Student: The target is the bacterial small ribosomal subunit protein uS4, or possibly one domain of it.

Target sequence: MLLQLLESRLDNVIYRMGFGSTRAEARQLVSHKAVTVNGQVVNIPSYQVKAGDVVAVREKAKKQVRIQEALGLAAQIGFPGWVSVDTAKMEGIFKNMPDRSELSGDINEQLVVEFYSK

Starting minibinder: SKLEQIRRARRKMLRMMRESLANYLDIIENDEDDDEDDDEIEFEDFKLDLRVIIRLYRRRVRAILAQ

A model of the two together, with the target as the first chain:
């Protein structure tokens, strides 16, 4: 499913885990080498995260105010069911590809594809 | 005491700015010497943090004044 593949992009996973307050900010965190996947720095926003992967904020980036602020807000709102986030460690697990019903929302699939294809 | 709350918010903002600067300096002093491009990225991240800190302060002041 295309939306599931889009949600497994590292920049989207970072956003869903609450490390960035917008998708653009989350993408910038990835490109600025602020995050790791299974302990390895990954700076490719389109990197496909797999079930079981551990996504974390790098130690040197944990003190960034923008990350702390985003995570505090996300913790109040709640995280999607396909991620599990330890806010104290600033790390999360991508548990599974999201179910299609979990992806039902206001955003048209075609518009999302066009955004990420440009 | 809205004034006292605003003064406390200002002190918190200044403390957060000092901590952000200290973190930035620690990173550039202790980071790998072989990757000078990272220094530019770290400075941009520091500037972004300052913008967030100022926004948090302004938001707090508006909330205090709306009480």
């Amino acid at each position: 499913m295309l939306l599931q593949l889009l949600e497994s992009r590292l920049d989207n996973v970072i956003y869903r885990m609450g490390f960035g307050s917008t998708r653009a900010e989350a993408r910038q965190l990835v490109s600025h080498k602020a995050v790791t996947v299974n302990g390895q720095v990954v700076n490719i926003p389109s990197y496909q995260v797999k079930a079981g992967d551990v996504v974390a904020v790098r130690e040197k980036a944990k003190k960034q105010v923008r990350i702390q602020e985003a995570l505090g807000l996300a913790a109040q709102i709640g995280f999607p069911g396909w991620v599990s986030v330890d806010t104290a460690k600033m790390e999360g697990i991508f548990k599974n590809m999201p179910d299609r019903s979990e992806l039902s929302g206001d955003i048209n699939e075609q518009l999302v594809v066009e955004f990420y294809s440009k | 005491s809205k004034l006292e709350q605003i003064r406390r918010a200002r002190r918190k903002m200044l403390r957060m700015m000092r901590e952000s600067l200290a973190n930035y300096l620690d990173i550039i002093e202790n980071d790998e010497d072989d990757d000078e491009d990272d220094d530019e990225i770290e400075f941009e991240d520091f500037k972004l943090d300052l913008r967030v800190i100022i926004r948090l302060y302004r938001r707090r002041v508006r909330a205090i004044l709306a009480q």

Tutor: All structures and binding effects here are computed rather than measured, so they may be mistaken.

Student: What happens when the binder gets D31E in its loop and D45Y in its second helix?

Tutor: The predicted effect is strongly negative. In the starting design, D31 forms a salt bridge with target K60, while D45 hydrogen bonds to target H32 and Q64 and pairs with target R66. The variant cannot be placed reliably on the target. Glutamate keeps its charge, but tyrosine is neutral and bulky, so I suspect the loss of D45 matters more.

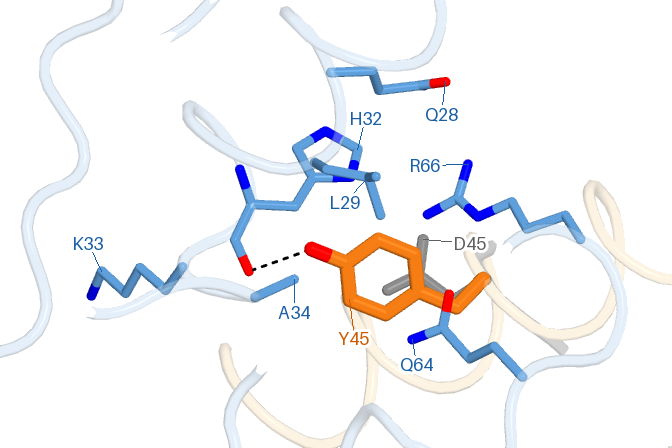
D45Y is shown near target H32, Q64 and R66, with the old side chain gray, the new one orange and target residues blue. The close-ups each come from a single predicted structure, whose polar contacts are dashed; a bond that most other predictions lack is treated as absent in the text.

Student: What about N23R, I41M and D49L?

Tutor: The calculation strongly disfavors them, and finds no dependable binding arrangement. Binder N23, in the first helix, rests against target K63, where arginine could bring charge repulsion. In the second helix, I41 touches target H32, and D49 hydrogen bonds to the backbone of target V65 and R66. A leucine side chain cannot make those bonds. Any of the three mutations could contribute.

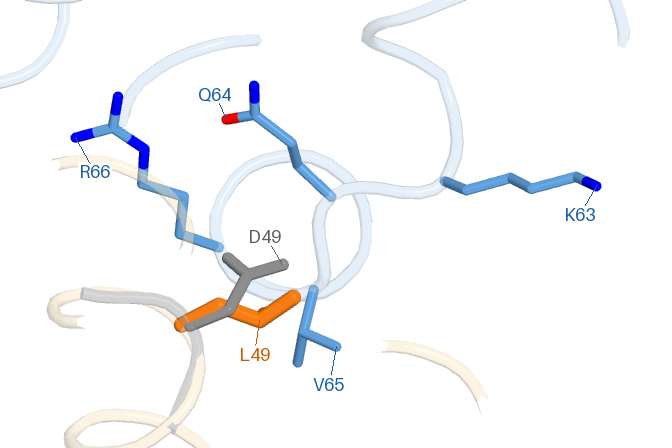
D49L is shown by target K63, Q64, V65 and R66, with the variant overlaid on the earlier pose.

Student: And M16E, I27V and D45N?

Tutor: That combination is predicted to be very harmful, leaving the binder's position uncertain. M16E puts a charge where the first helix meets hydrophobic target V65, and I27V shortens a residue that only grazes target K60. Asparagine at 45 retains aspartate's size and can hydrogen bond, but cannot form the salt bridge with target R66.

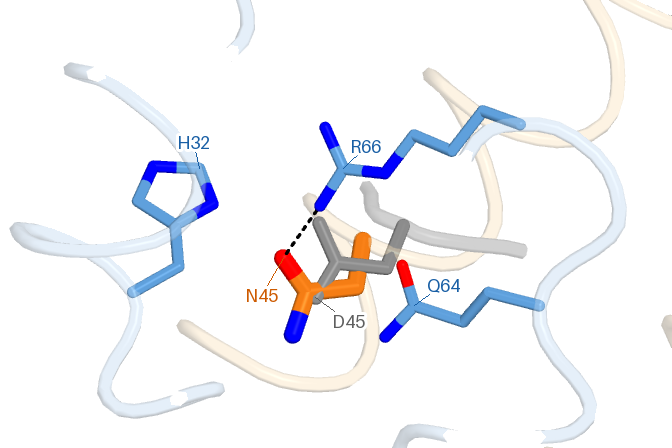
D45N is shown with target H32, Q64 and R66.

Student: How does a variant with M16I, I27D and E42D fare?

Tutor: It is disfavored by the calculation. With no trustworthy pose, I can only reason from the starting contacts. Isoleucine stays hydrophobic but may fit target V65 differently from flexible methionine. E42D shortens the second-helix acid that pairs with target K60, and the extra acid at 27 evidently does not rescue the combination.

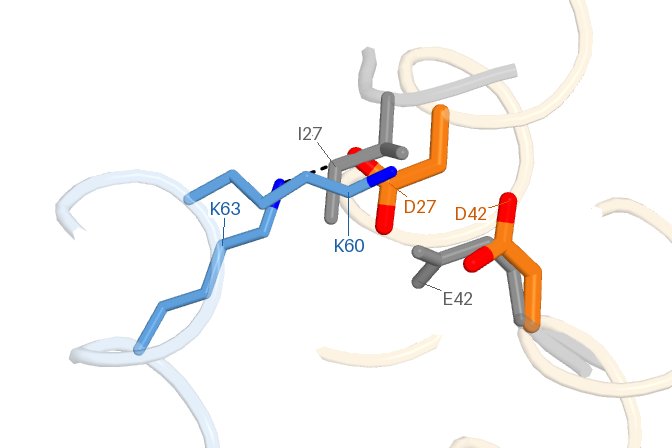
I27D and E42D are shown with target K60 and K63.

Student: Suppose the mutations are M16N and R59Y?

Tutor: The effect is predicted to be strongly negative, and the complex is poorly defined. Binder R59, in the second helix, has no lasting contact with the target. That makes M16N the likelier cause, since a shorter, polar side chain should cover target V65 less well, although R59Y could affect the binder itself.

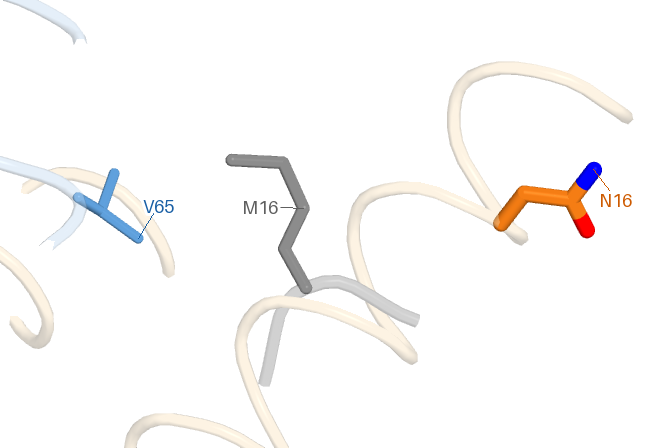
M16N is shown beside target V65, with the variant superimposed on the earlier pose.

Student: What does N23E do together with I27V?

Tutor: The pair is strongly disfavored by the calculation. An acid at binder position 23 might be expected to attract neighboring target K63, but no convincing pose emerges to support that. Valine at 27 also has less reach toward target K60. The starting contacts do not explain so large a loss.

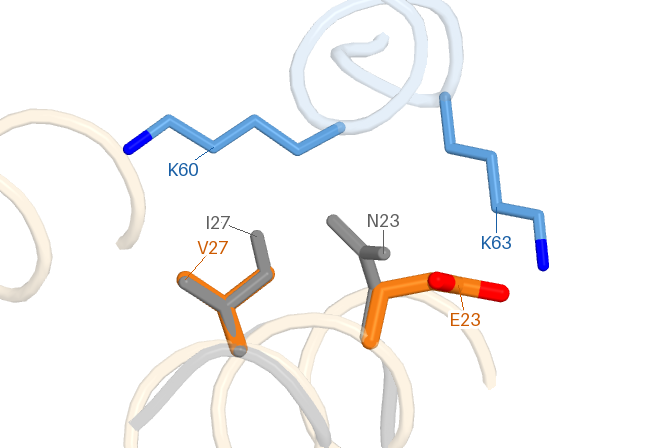
N23E and I27V are shown near target K60 and K63, with the variant overlaid on the earlier pose.

Student: And N23V with R59M?

Tutor: These are predicted to be very harmful, with no reliable placement of the binder. Valine changes the group lying against target K63 from a polar amide to a branched hydrocarbon, while R59M removes a charge away from the contacts. Basic, acidic and hydrophobic replacements of N23 have all fared badly, though never as lone mutations.

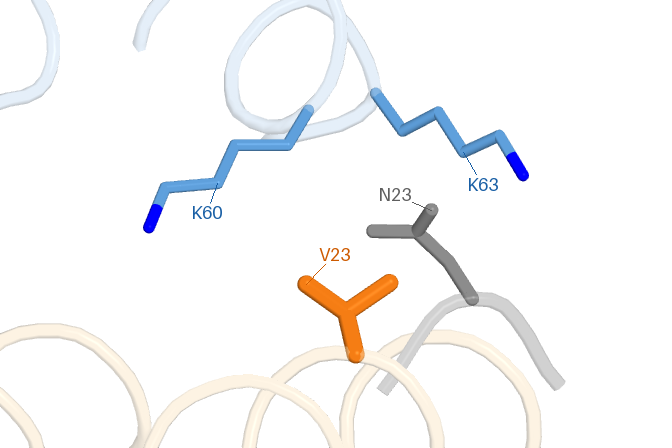
N23V is shown with target K60 and K63.

Student: What comes of I27L and E42Y?

Tutor: Their predicted effect is positive, and this variant becomes the current lead. Binder L27 lies against target K60, which isoleucine only brushed. Y42 gives up the salt bridge to that lysine and makes only slight contact. Lysine has a long hydrocarbon stem, so better packing along it may outweigh the lost charge pair, but the two mutations cannot be separated.

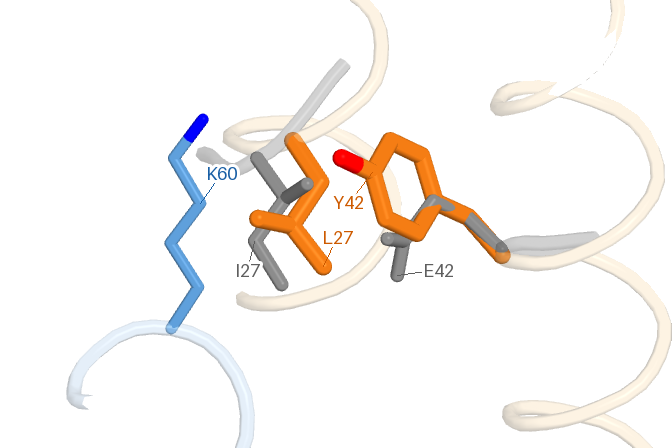
E42Y and I27L are shown around target K60.

Student: Starting from that lead, what about L21K, D37N and D49S?

Tutor: The calculation disfavors this set. Binder S49 keeps the hydrogen bond to the backbone of target V65, but loses the one to R66 and aspartate's packing against Q64 and V65. Binder V52 gains contact with target E69. Neither position 21 in the first helix nor 37 in the loop touches the target steadily, before or after. The cost could come from the thinner contacts at 49, or from lysine disturbing the binder's own packing.

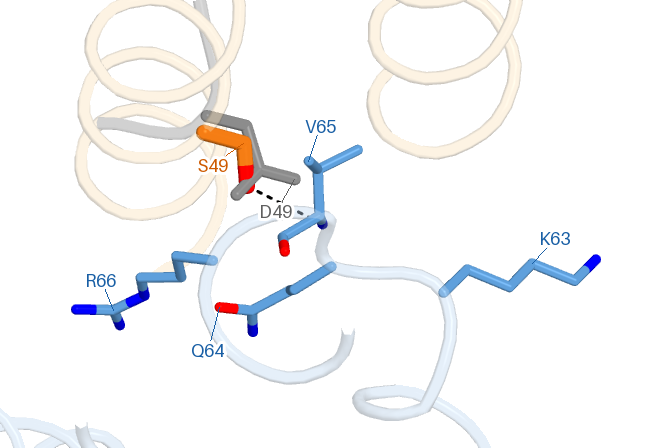
D49S is shown with target K63, Q64, V65 and R66.

Student: How about D33W, D38E and D49I?

Tutor: Here the predicted effect is strongly negative, and the pose is unresolved. In the binder's loop, tryptophan replaces an acid at the edge of target K60, and D38E lengthens the partner of target K33. Isoleucine at 49 has no polar group to offer the backbone of target V65 and R66, which may leave that backbone unsatisfied.

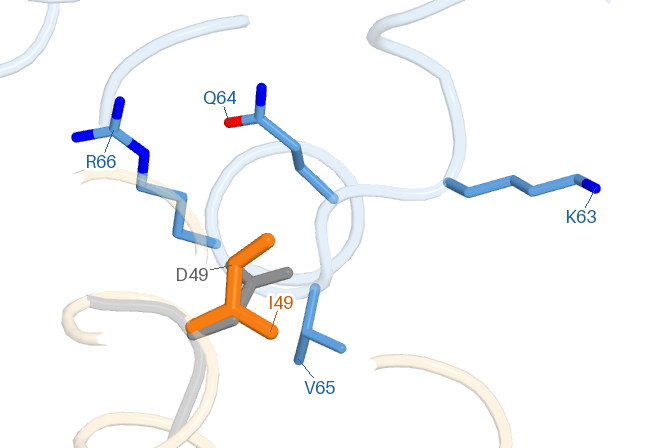
D49I is shown by target K63, Q64, V65 and R66, with the variant superimposed on the earlier pose.

Student: What if the second helix takes L48F, I53V and L56K?

Tutor: That is predicted to be very harmful, even though contacts increase. F48 still touches target R66 and also reaches target Q28. V53 stays on target V65, K56 adds a salt bridge to its contact with target E69, and V52 meets E69 too. These contacts do not account for the result. Perhaps the ring is too large, or valine covers V65 less fully.

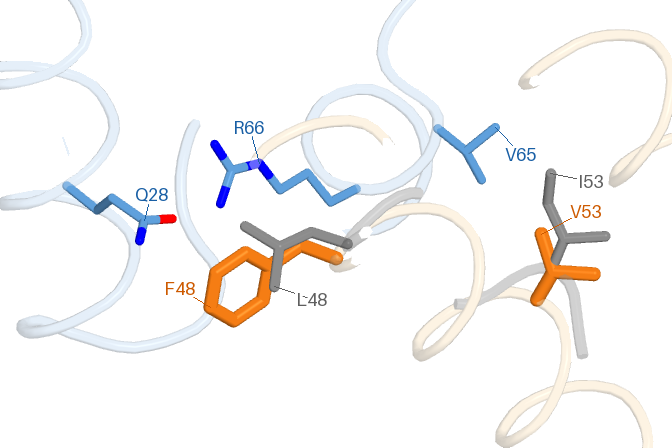
L48F and I53V are shown with target Q28, V65 and R66.

Student: And L48F paired with E44K?

Tutor: The calculation strongly disfavors this pair too. Binder F48 again spans target Q28 and R66, while position 44 only skims target H32 with either side chain. Phenylalanine is common to both variants, which suggests that bulk at 48 is unwelcome. However, E44K also adds positive charge near a basic part of the target.

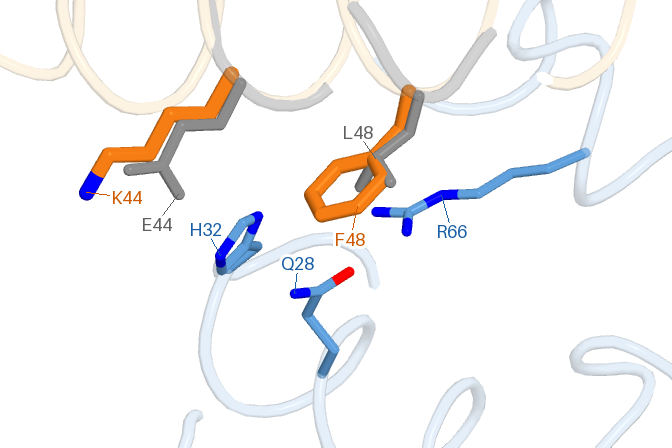
L48F and E44K are shown with target Q28, H32 and R66.

Student: What is the outcome for L27Y, D33N and D45F?

Tutor: It is strongly negative in the prediction, with no credible pose. Phenylalanine cannot reproduce D45's hydrogen bonds to target H32 and Q64 or its salt bridge with R66. Near target K60, the binder also trades leucine for a larger ring and loses an acid. Every replacement of D45 so far removes its charge and fares badly, although always alongside other mutations.

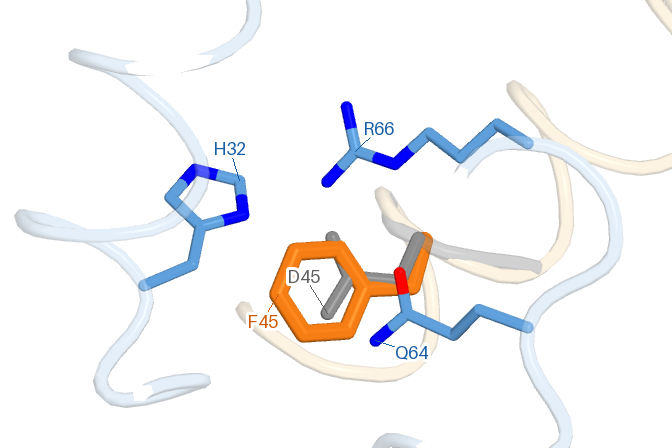
D45F is shown near target H32, Q64 and R66, with the variant overlaid on the earlier pose.

Student: What about L27I with D49L?

Tutor: Together they are predicted to be very harmful, and the binder has no well-defined position. L27I restores the residue that scarcely reached target K60, while D49L removes the hydrogen bonds to the backbone of target V65 and R66. Since the starting design holds a pose with I27, the hydrophobic residue at 49 is the stronger suspect.

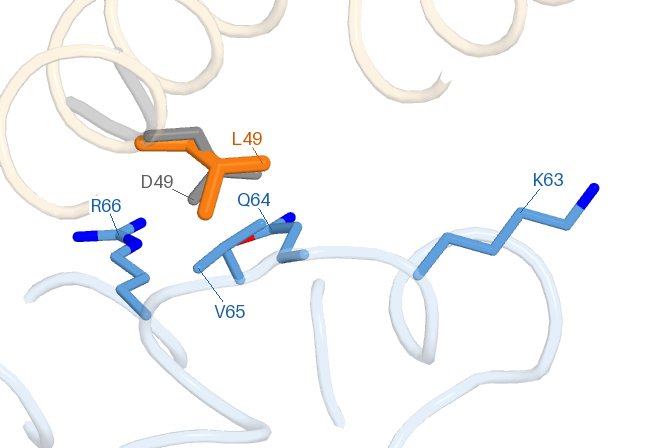
D49L is shown beside target K63, Q64, V65 and R66, with the variant placed in the earlier pose.

Student: How do D38N, V52L and L56A turn out?

Tutor: They are strongly disfavored by the calculation, which cannot settle on a complex. D38N removes the loop's salt bridge with target K33. V52L enlarges a side chain already against target R66, and L56A cuts back the one resting on target E69. Crowding at one spot and a gap at the next could both contribute.

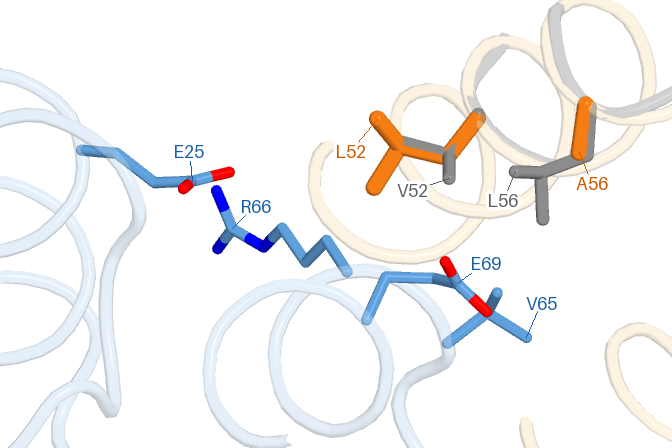
V52L and L56A are shown with target E25, V65, R66 and E69, with the variant overlaid on the earlier pose.

Student: And D37N, L48A and D49S?

Tutor: This combination is predicted to be helpful, and it becomes the current lead. Binder A48 still touches target R66, and S49 bonds to the backbone of both V65 and R66 while packing against V65. Binder E44 gains a hydrogen bond to target H32, V52 reaches target E69, and N37 has no steady contact.

D37N and D49S also appeared in the disfavored variant with L21K, so the difference lies in keeping L21, shrinking L48, or both. Alanine may let the helix settle closer, which would fit the poor results with phenylalanine.

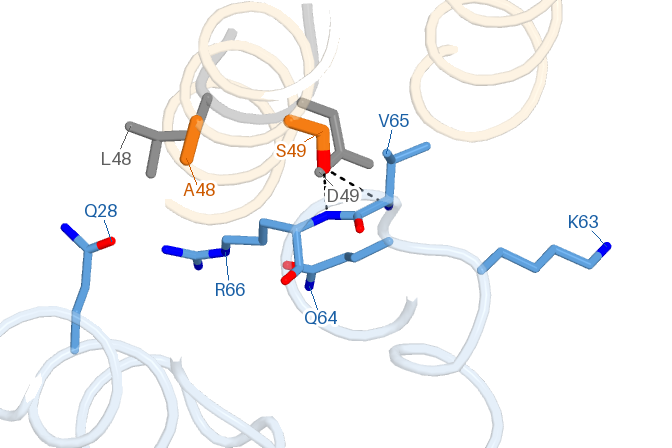
D49S and L48A are shown with target Q28, K63, Q64, V65 and R66.

Student: On that lead, what do Q5E, Y24F and Y42L do?

Tutor: The calculation favors them, so all three are carried forward. Binder positions 5 and 24, in the first helix, make no steady target contact before or after. Y42 hydrogen bonds to target K60 in the preceding lead, whereas L42 has no lasting contact. Binder N37 gains a hydrogen bond to the backbone of target H32, and D45 loses its bond to target Q64. The contacts offer no clear explanation, though the binder's own packing or loop position may improve.

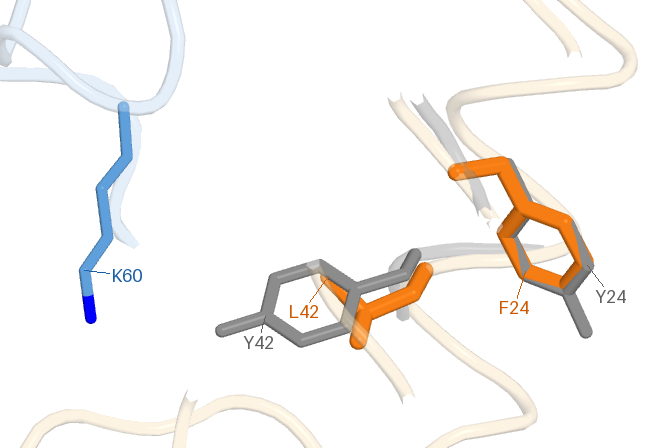
Y42L and Y24F are shown with target K60.

Student: Which design is best overall?

Tutor: That latest variant, which the calculation favors by a wide margin over the start and models with a confident interface. It carries Q5E, Y24F, I27L, D37N, E42L, L48A and D49S.

Final sequence: SKLEEIRRARRKMLRMMRESLANFLDLIENDEDDDENDDEILFEDFKASLRVIIRLYRRRVRAILAQ

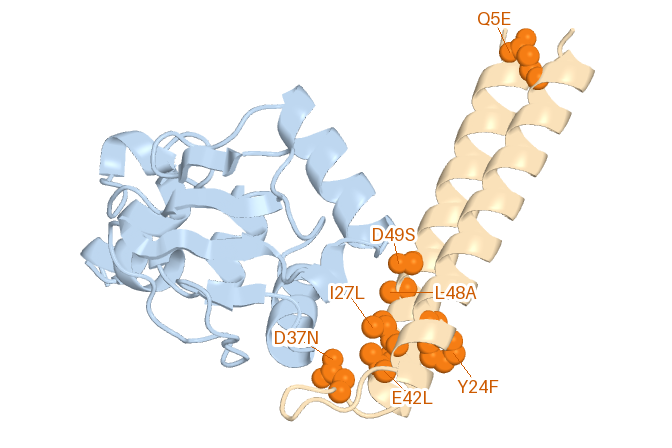
The whole final complex is shown with the target pale blue, the binder pale orange and side chains that differ from the start as orange spheres.

Student: So what does this target want from a binder?

Tutor: The predictions favor a polar center on the binder's second helix. Aspartate at 45 hydrogen bonds to target H32 and pairs with R66, and a small polar residue at 49, serine in the best design, bonds to the backbone of target V65 and R66.

Around that center they favor modest hydrophobic side chains: M16 and I53 on target V65, I41 on H32, A48 and V52 on R66, and V52 and L56 on E69. Target K60 suits binder L27 together with the loop acids D31, D33 and E36, and needs no salt bridge from position 42. Binder N23 rests on target K63, while N37 meets target H32 and K33.

The predictions argue against removing the charge at 45, putting hydrophobic residues at 49 or phenylalanine at 48, and replacing M16 or N23. Every variant combines mutations, so each of these preferences remains an inference.